# Substitutions in an antibody Fv against carboxymuconolactone decarboxylase

The target was a bacterial carboxymuconolactone decarboxylase. The binding site comprised a loop and the helices beside it.

Target sequence: MAEQDRWEKGLAKFKEVYCGDVVALPRGSSDFFDLMIENLFGEVWTREALDQRDRRMLMLGAIAAMGESMTFGIQIKAALKNQELTPDQAREILVHMSQYVGYPRVAPLVGVVEQKIAEVAQAAEKSRNETDS

Starting Fv: VH: QVQLVQSGAEVKKPGASVKVSCKAFGYDFIKRAIHWVRQAPGQGLEWVGWINIFFDIINYAQKFQGRVTMTRDTSISTAYMELSRLRSDDTAVYYCARPDPAHNGMDIWGQGTMVTVSS VL: DIQMTQSPSSVSASVGDRVTIACRASESVSDFLNWYQQRPGKAPQLLIYAADNLESGVPSRFSGSGSGTDFTLTINSLQPEDFATYYCQQYYYNPVTFGGGTKLEIK

Predicted structure:
Amino acid sequence: MAEQDRWEKGLAKFKEVYCGDVVALPRGSSDFFDLMIENLFGEVWTREALDQRDRRMLMLGAIAAMGESMTFGIQIKAALKNQELTPDQAREILVHMSQYVGYPRVAPLVGVVEQKIAEVAQAAEKSRNETDS
Amino acid sequence: QVQLVQSGAEVKKPGASVKVSCKAFGYDFIKRAIHWVRQAPGQGLEWVGWINIFFDIINYAQKFQGRVTMTRDTSISTAYMELSRLRSDDTAVYYCARPDPAHNGMDIWGQGTMVTVSS
Amino acid sequence: DIQMTQSPSSVSASVGDRVTIACRASESVSDFLNWYQQRPGKAPQLLIYAADNLESGVPSRFSGSGSGTDFTLTINSLQPEDFATYYCQQYYYNPVTFGGGTKLEIK
């Protein structure tokens, strides 16, 4: 079949966006996640008008405005792992967003960004050491 | 170093309940899921259900709906499966298993817990 | 629920033989199929994930193929330690379901 199932397309994009850090559920486990896989990842994230990096940047801005530290951390880590953002660019997001949404909303994210930068750097170093033997 | 360690064998009478524990070591328990799979003597593998700890989502196989409860205690990295109203055909080894986040294959299994239901 | 049918239910073969085990799903599960090996008295171990990918540490004599409804596990050059029961398992749909198993006996 040349045309992929919307859920299957969504699952492939979900894995790409989260770099395997979030476990995808079997279809039918949760109506919420079925709809998210199909609609958000299968239909919206696969549209060509914005590429993945641009969509993630837009989403990071929205999450920063909501003040959701955990969700922000998941996305920033994926962006670093995918090399969509450098550590300096990840920090610059906070500098930029604080001017629009205020310091109290953004301040909790400072430690989150630094922790995710460290986590990605440590995972990369560990992977190199294991591969080199 | 990554492992799942289950509670010991149980002997129960029909009508009783059993609660099997599964303690996780060497990974971030709250970010993963636990499947429960049983195997009656001489029989194949049968899925009982699962708990996705991160999203707090629980699904049971239809035949166990109403008799099984899956819970967790994140402070001690332990998942539990409780099966009530036991029957002799519930005699089985009960396994917990962790799925891999990329492909959902159960890559880590507990050693199994024998539950014997006899009069 | 997706029924997973394995054939044969048992097979006898000699060391060095090629063995093929089939698994059929009642509906398409794409490539969302895993294979497990269970040695007597032991917990199952993952062999193959996503139809055709070997799990780390699994010998290259094992291979998987198939997509949709029809899947095959092949063991080339059978070894004595391959005496075990093999299960397929789909994860495309909730509930997760296993095949009935194929017992491999070494002559």

The target loop ran from Gly20 to Ser30, with a nonpolar middle from Val22 to Pro26. Numbering is sequential along each chain, not by an antibody scheme. All structures and binding effects were computed, and would need confirming by experiment.

## Light-chain N94Y

Light-chain N94Y reduced predicted target engagement relative to the starting design, which remained the incumbent, or best design so far. In CDR-L3, both residues made a backbone hydrogen bond with target Arg27 and lay against Gly28 and Ser29. The ring found no new partner, and the contacts did not explain the decline.

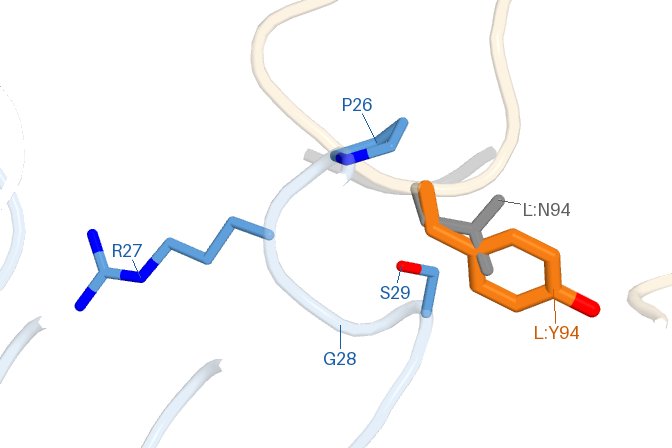
Light-chain N94Y beside target Pro26 to Ser29, with the old side chain gray, the new one orange and target residues blue. Dashes in these pictures mark polar contacts in a single prediction; the text follows the consensus of the predictions, so the two can differ.

## Light-chain Y91D

The computed effect of light-chain Y91D on binding was positive, and this mutant became the incumbent. Both tyrosine and aspartate at this CDR-L3 position only grazed target Pro26. Heavy-chain Asn104 gained contact with target Val23, so the benefit may have been indirect.

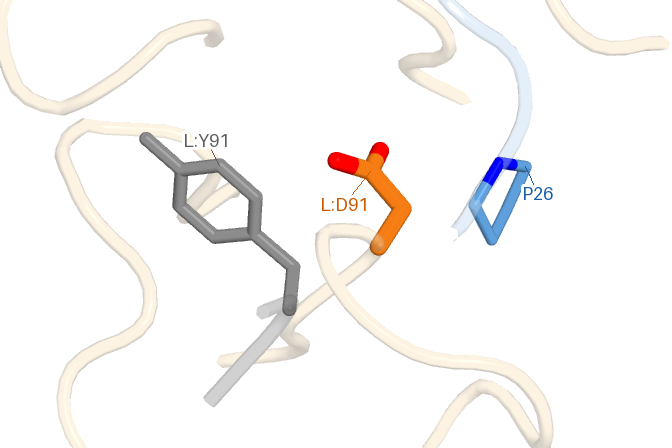
Light-chain Y91D beside target Pro26.

## Light-chain N94A

The incumbent was changed by light-chain N94A, and predicted binding was impaired. Alanine kept the backbone bond with target Arg27 but lost asparagine's hydrogen bond to the Gly28 backbone. The Fv also shifted, bringing heavy-chain Lys31 near the like charges of target Lys77 and Lys116. Either change could have contributed.

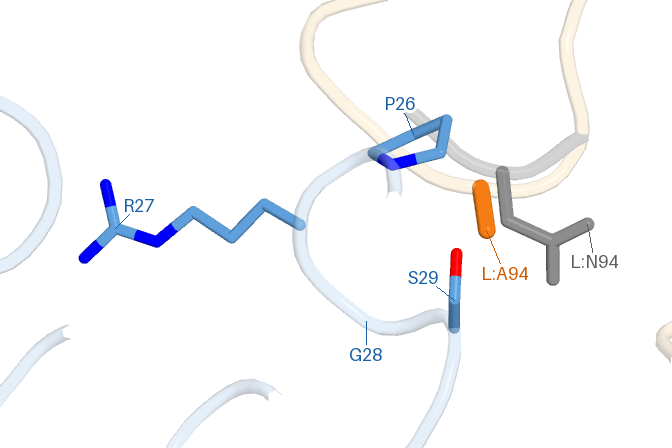
Light-chain N94A beside target Pro26 to Ser29.

## Light-chain N94Y with Asp91 present

Light-chain N94Y behaved as a compromised binder when modelled in this background. Tyrosine also lacked the hydrogen bond to target Gly28. The Fv moved, and heavy-chain Pro101 lost its backbone bond with target Val23. The incumbent kept its asparagine.

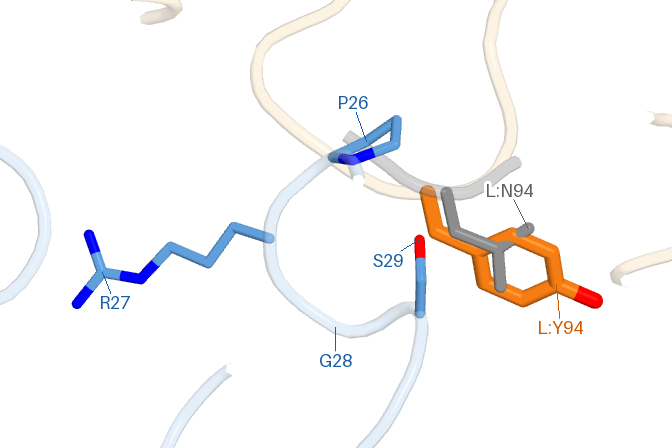
Light-chain N94Y alongside target Pro26, Arg27, Gly28 and Ser29.

## Heavy-chain R32N + N104D

Heavy-chain R32N + N104D was favorable for predicted binding, and both substitutions were carried forward. In CDR-H1, Asn32 rested against target Val23, whereas arginine had lacked a consistent partner. In CDR-H3, Asp104 preserved the hydrogen bond to the target Ala24 backbone, and its negative charge added a salt bridge to Lys15. The Fv repositioned, and light-chain Asp31 lost its own bridge to that lysine. Neither substitution was tested alone.

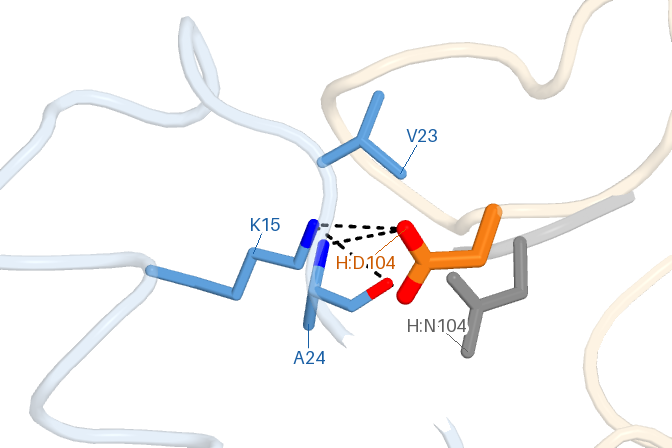
Heavy-chain N104D near target Lys15, Val23 and Ala24, with the old binder superimposed on the new pose.

## Heavy-chain N52D + light-chain N94A

The heavy-chain N52D + light-chain N94A mutant was no different from the incumbent in computed binding, and was not kept. In CDR-H2, Asp52 packed against target Leu25, which asparagine had only brushed. Light-chain Ala94 retained the contacts with target Arg27 and Ser29. This incumbent already lacked the bond to target Gly28, perhaps making alanine less costly, although compensation by Asp52 was also possible.

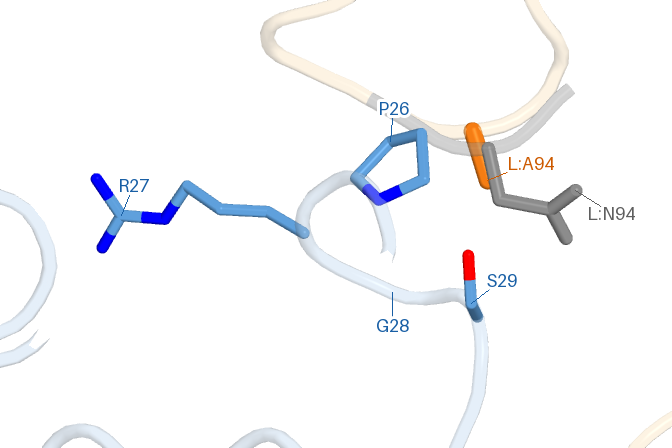
Light-chain N94A near target Pro26 to Ser29.

## Heavy-chain K31Y + P101Y

With heavy-chain K31Y + P101Y, predicted target engagement was comparable to that of the incumbent, which was retained. In CDR-H1, Tyr31 removed a positive charge near target Lys77, touched Val22 and formed a backbone bond with Val23. In CDR-H3, Tyr101 reproduced proline's contacts. Hydrogen bonds to target Gly20 and Ala24 were lost elsewhere, possibly offsetting the gains.

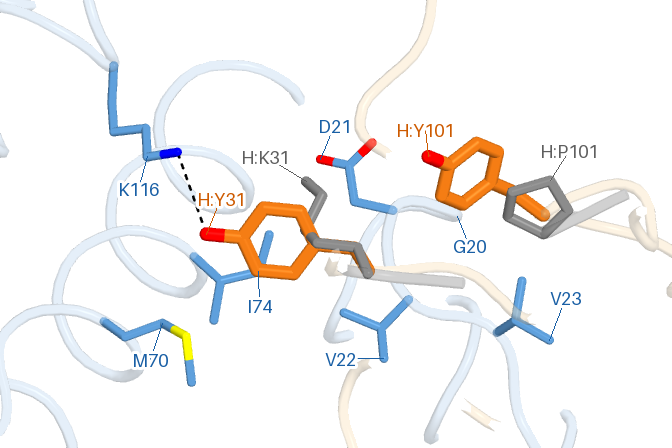
Heavy-chain K31Y + P101Y with target Gly20 to Val23, Met70, Ile74 and Lys116.

## Light-chain D91Y

The modelled effect of light-chain D91Y on binding was neutral. Either residue made only marginal contact with target Pro26. Aspartate stayed, but its earlier advantage apparently depended on the surrounding sequence.

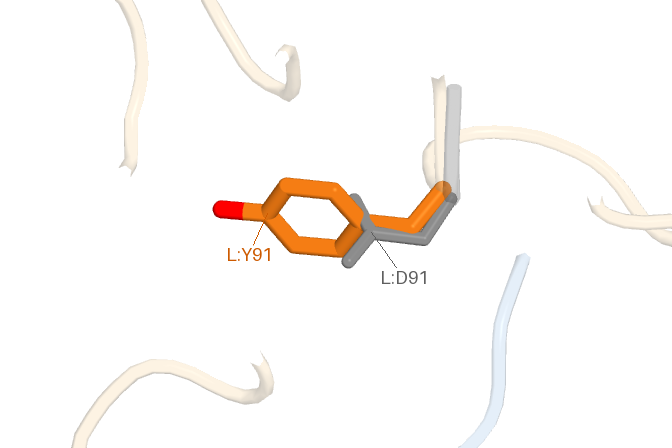
Light-chain D91Y, with no target residue close enough to be drawn.

## Heavy-chain I30M + light-chain F32K

Introducing heavy-chain I30M + light-chain F32K had no net effect on predicted binding, and neither was adopted. Heavy-chain residue 30 remained at the fringe of target Met70. In CDR-L1, lysine kept phenylalanine's contact with target Leu11 but lost Trp7 and Glu8. Light-chain Ser30 gained contact with that glutamate, perhaps compensating in part.

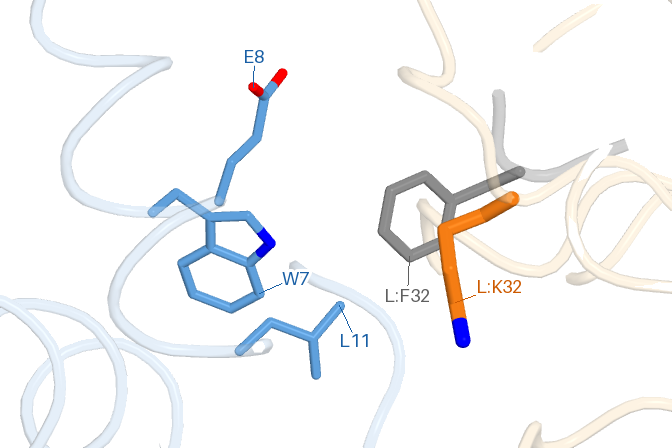
Light-chain F32K beside target Trp7, Glu8 and Leu11.

## Heavy-chain K31M + D104V

Heavy-chain K31M + D104V behaved in the predictions as a binder equivalent to the incumbent, and was set aside. Methionine lay against target Asp21 and Ile74 without placing a charge near Lys77. Valine gave up the salt bridge to target Lys15 and the hydrogen bond to Ala24. Relief of repulsion may have balanced these losses.

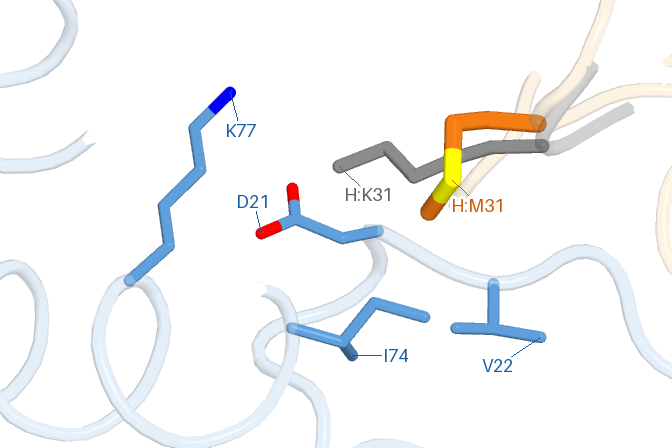
Heavy-chain K31M among target Asp21, Val22, Ile74 and Lys77.

## Heavy-chain A33L

Heavy-chain A33L was unfavorable for computed binding, so alanine stayed. In CDR-H1, leucine pressed against target Val23, which alanine had scarcely reached. However, heavy-chain Phe54 and Phe55 both lost target Val22, and Phe55 also lost target Phe14. The added bulk probably disturbed neighboring aromatic packing.

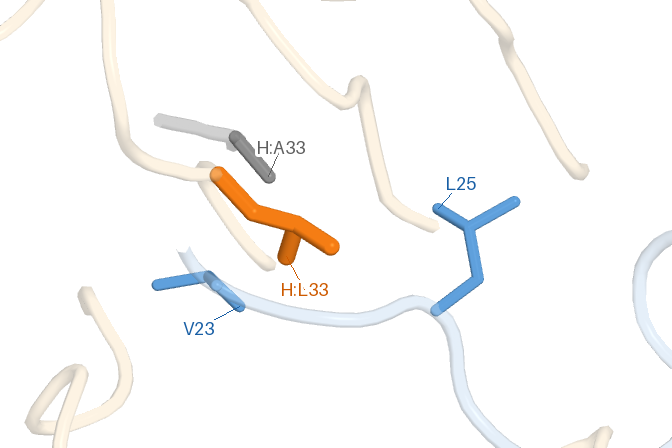
Heavy-chain A33L beside target Val23 and Leu25.

## Heavy-chain F55I + P101I

The heavy-chain F55I + P101I mutant was predicted to bind more weakly than the incumbent, and was dropped. In CDR-H2, Phe55 had covered a hydrophobic patch of target Phe14, Val22, Leu25, Phe33 and Met36, whereas the smaller isoleucine reached only Leu25 and Phe33. Heavy-chain Ile101 still lay along the target loop but lost the backbone hydrogen bond to Lys15. Either substitution could have been responsible.

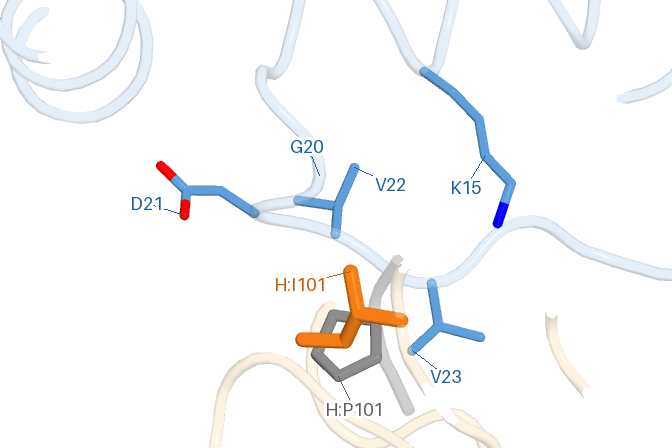
Heavy-chain P101I with target Lys15 and Gly20 to Val23.

## Light-chain N94H

Light-chain N94H left modelled target engagement comparable to the incumbent's, and was not retained. Histidine preserved the backbone bond with target Arg27 and touched Gly28 as well as Ser29. Tyrosine had made the same contacts in earlier backgrounds, so contacts alone did not distinguish the two rings.

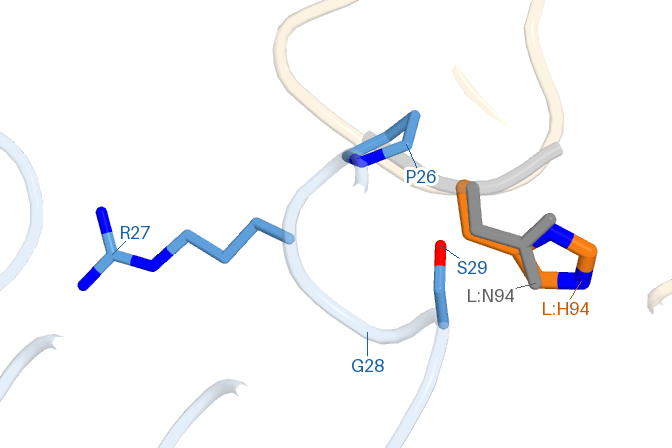
Light-chain N94H beside target Pro26 to Ser29.

## Heavy-chain K31L + F55W

The predicted effect of heavy-chain K31L + F55W on binding was positive, and this mutant became the incumbent. Leucine kept contact with target Ile74, removed the like charge near Lys77 and made a backbone bond with Val23. Tryptophan covered the same hydrophobic patch as phenylalanine and added a hydrogen bond to the target Val23 backbone, as its indole NH allows. Heavy-chain Asn52 also gained a bond to the target Ala24 backbone. The pair seemed to secure the loop more fully, but their contributions were not separated.

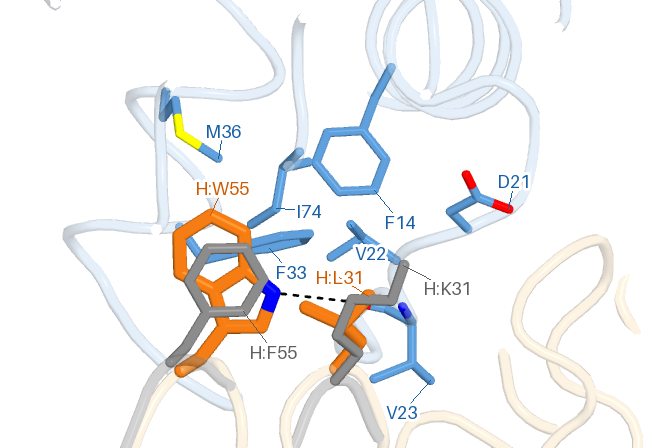
Heavy-chain K31L + F55W among target Phe14, Asp21 to Val23, Phe33, Met36 and Ile74.

## Light-chain Y92T + N94Y

The Fv was changed by light-chain Y92T + N94Y, and computed binding was impaired. Light-chain Tyr92 had packed against target Trp7, Glu8 and Arg27 and hydrogen-bonded to the latter two. The shorter threonine kept only the backbone bond with Arg27. This loss plausibly mattered, but N94Y had already fared poorly alone. Neither substitution was kept.

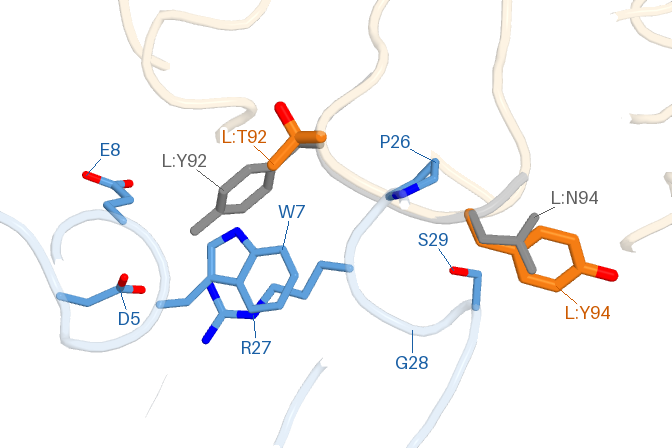
Light-chain Y92T + N94Y with target Asp5, Trp7, Glu8 and Pro26 to Ser29.

## Heavy-chain A33I + D104I

Heavy-chain A33I + D104I behaved as a compromised binder in the predictions, and the incumbent stood. Heavy-chain Ile33 met target Val23, while heavy-chain Phe54 lost target Val22 and Ile74, recalling A33L. Heavy-chain Ile104 touched target Lys15 but replaced neither the salt bridge nor the bond to Ala24. Crowding and lost polar contacts may both have contributed.

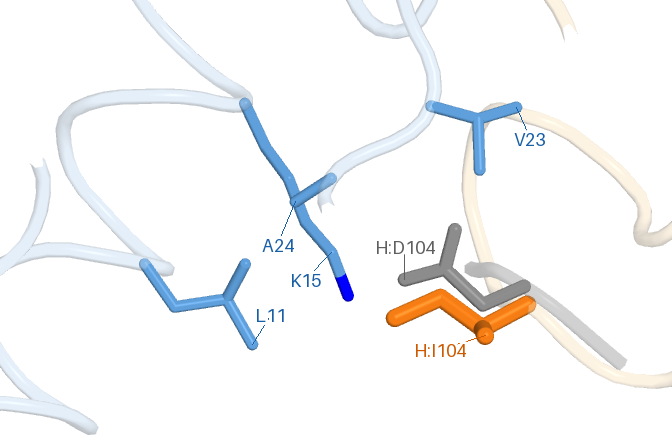
Heavy-chain D104I near target Leu11, Lys15, Val23 and Ala24.

## The resulting design

The best design carried heavy-chain K31L + R32N + F55W + N104D and light-chain Y91D. It ranked far above the start in predicted binding, and its interface was modelled with confidence.

Final Fv: VH: QVQLVQSGAEVKKPGASVKVSCKAFGYDFILNAIHWVRQAPGQGLEWVGWINIFWDIINYAQKFQGRVTMTRDTSISTAYMELSRLRSDDTAVYYCARPDPAHDGMDIWGQGTMVTVSS VL: DIQMTQSPSSVSASVGDRVTIACRASESVSDFLNWYQQRPGKAPQLLIYAADNLESGVPSRFSGSGSGTDFTLTINSLQPEDFATYYCQQDYYNPVTFGGGTKLEIK

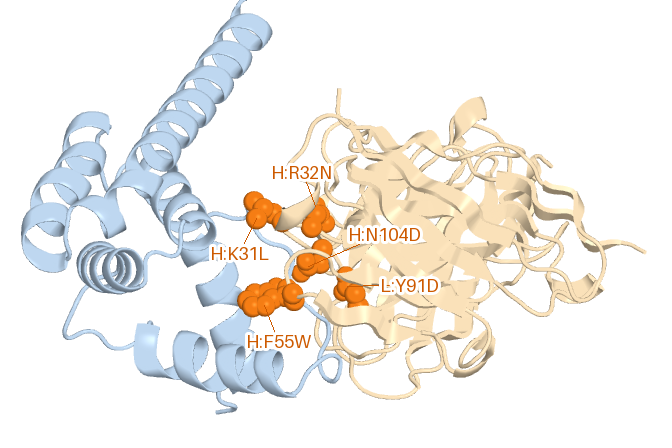
The final complex, with the target pale blue, the binder pale orange and side chains that differ from the start as orange spheres.

## What this target wants from a binder

The predictions favored hydrophobic packing around the target loop combined with hydrogen bonds to its backbone. Heavy-chain position 55 suited a large aromatic, with tryptophan supplying both kinds of contact, supported by heavy-chain Trp50 and Phe54. Uncharged leucine suited heavy-chain position 31, near target Ile74 and Lys77, although other mutants that removed the lysine only tied. Aspartate at heavy-chain position 104, facing target Lys15, was favored together with heavy-chain Asn32, though valine at 104 was tolerated alongside K31M.

In the light chain, the favored design kept Tyr92, whose ring and hydroxyl suited target Trp7, Glu8 and Arg27. Light-chain position 94 bonded to target Arg27 through its backbone, with asparagine or histidine serving about equally.

The predictions argued against tyrosine at light-chain position 94 and bulky replacements for heavy-chain Ala33. Less certainly, since the evidence came from paired substitutions, they also argued against shrinking the aromatics at heavy-chain position 55 and light-chain position 92.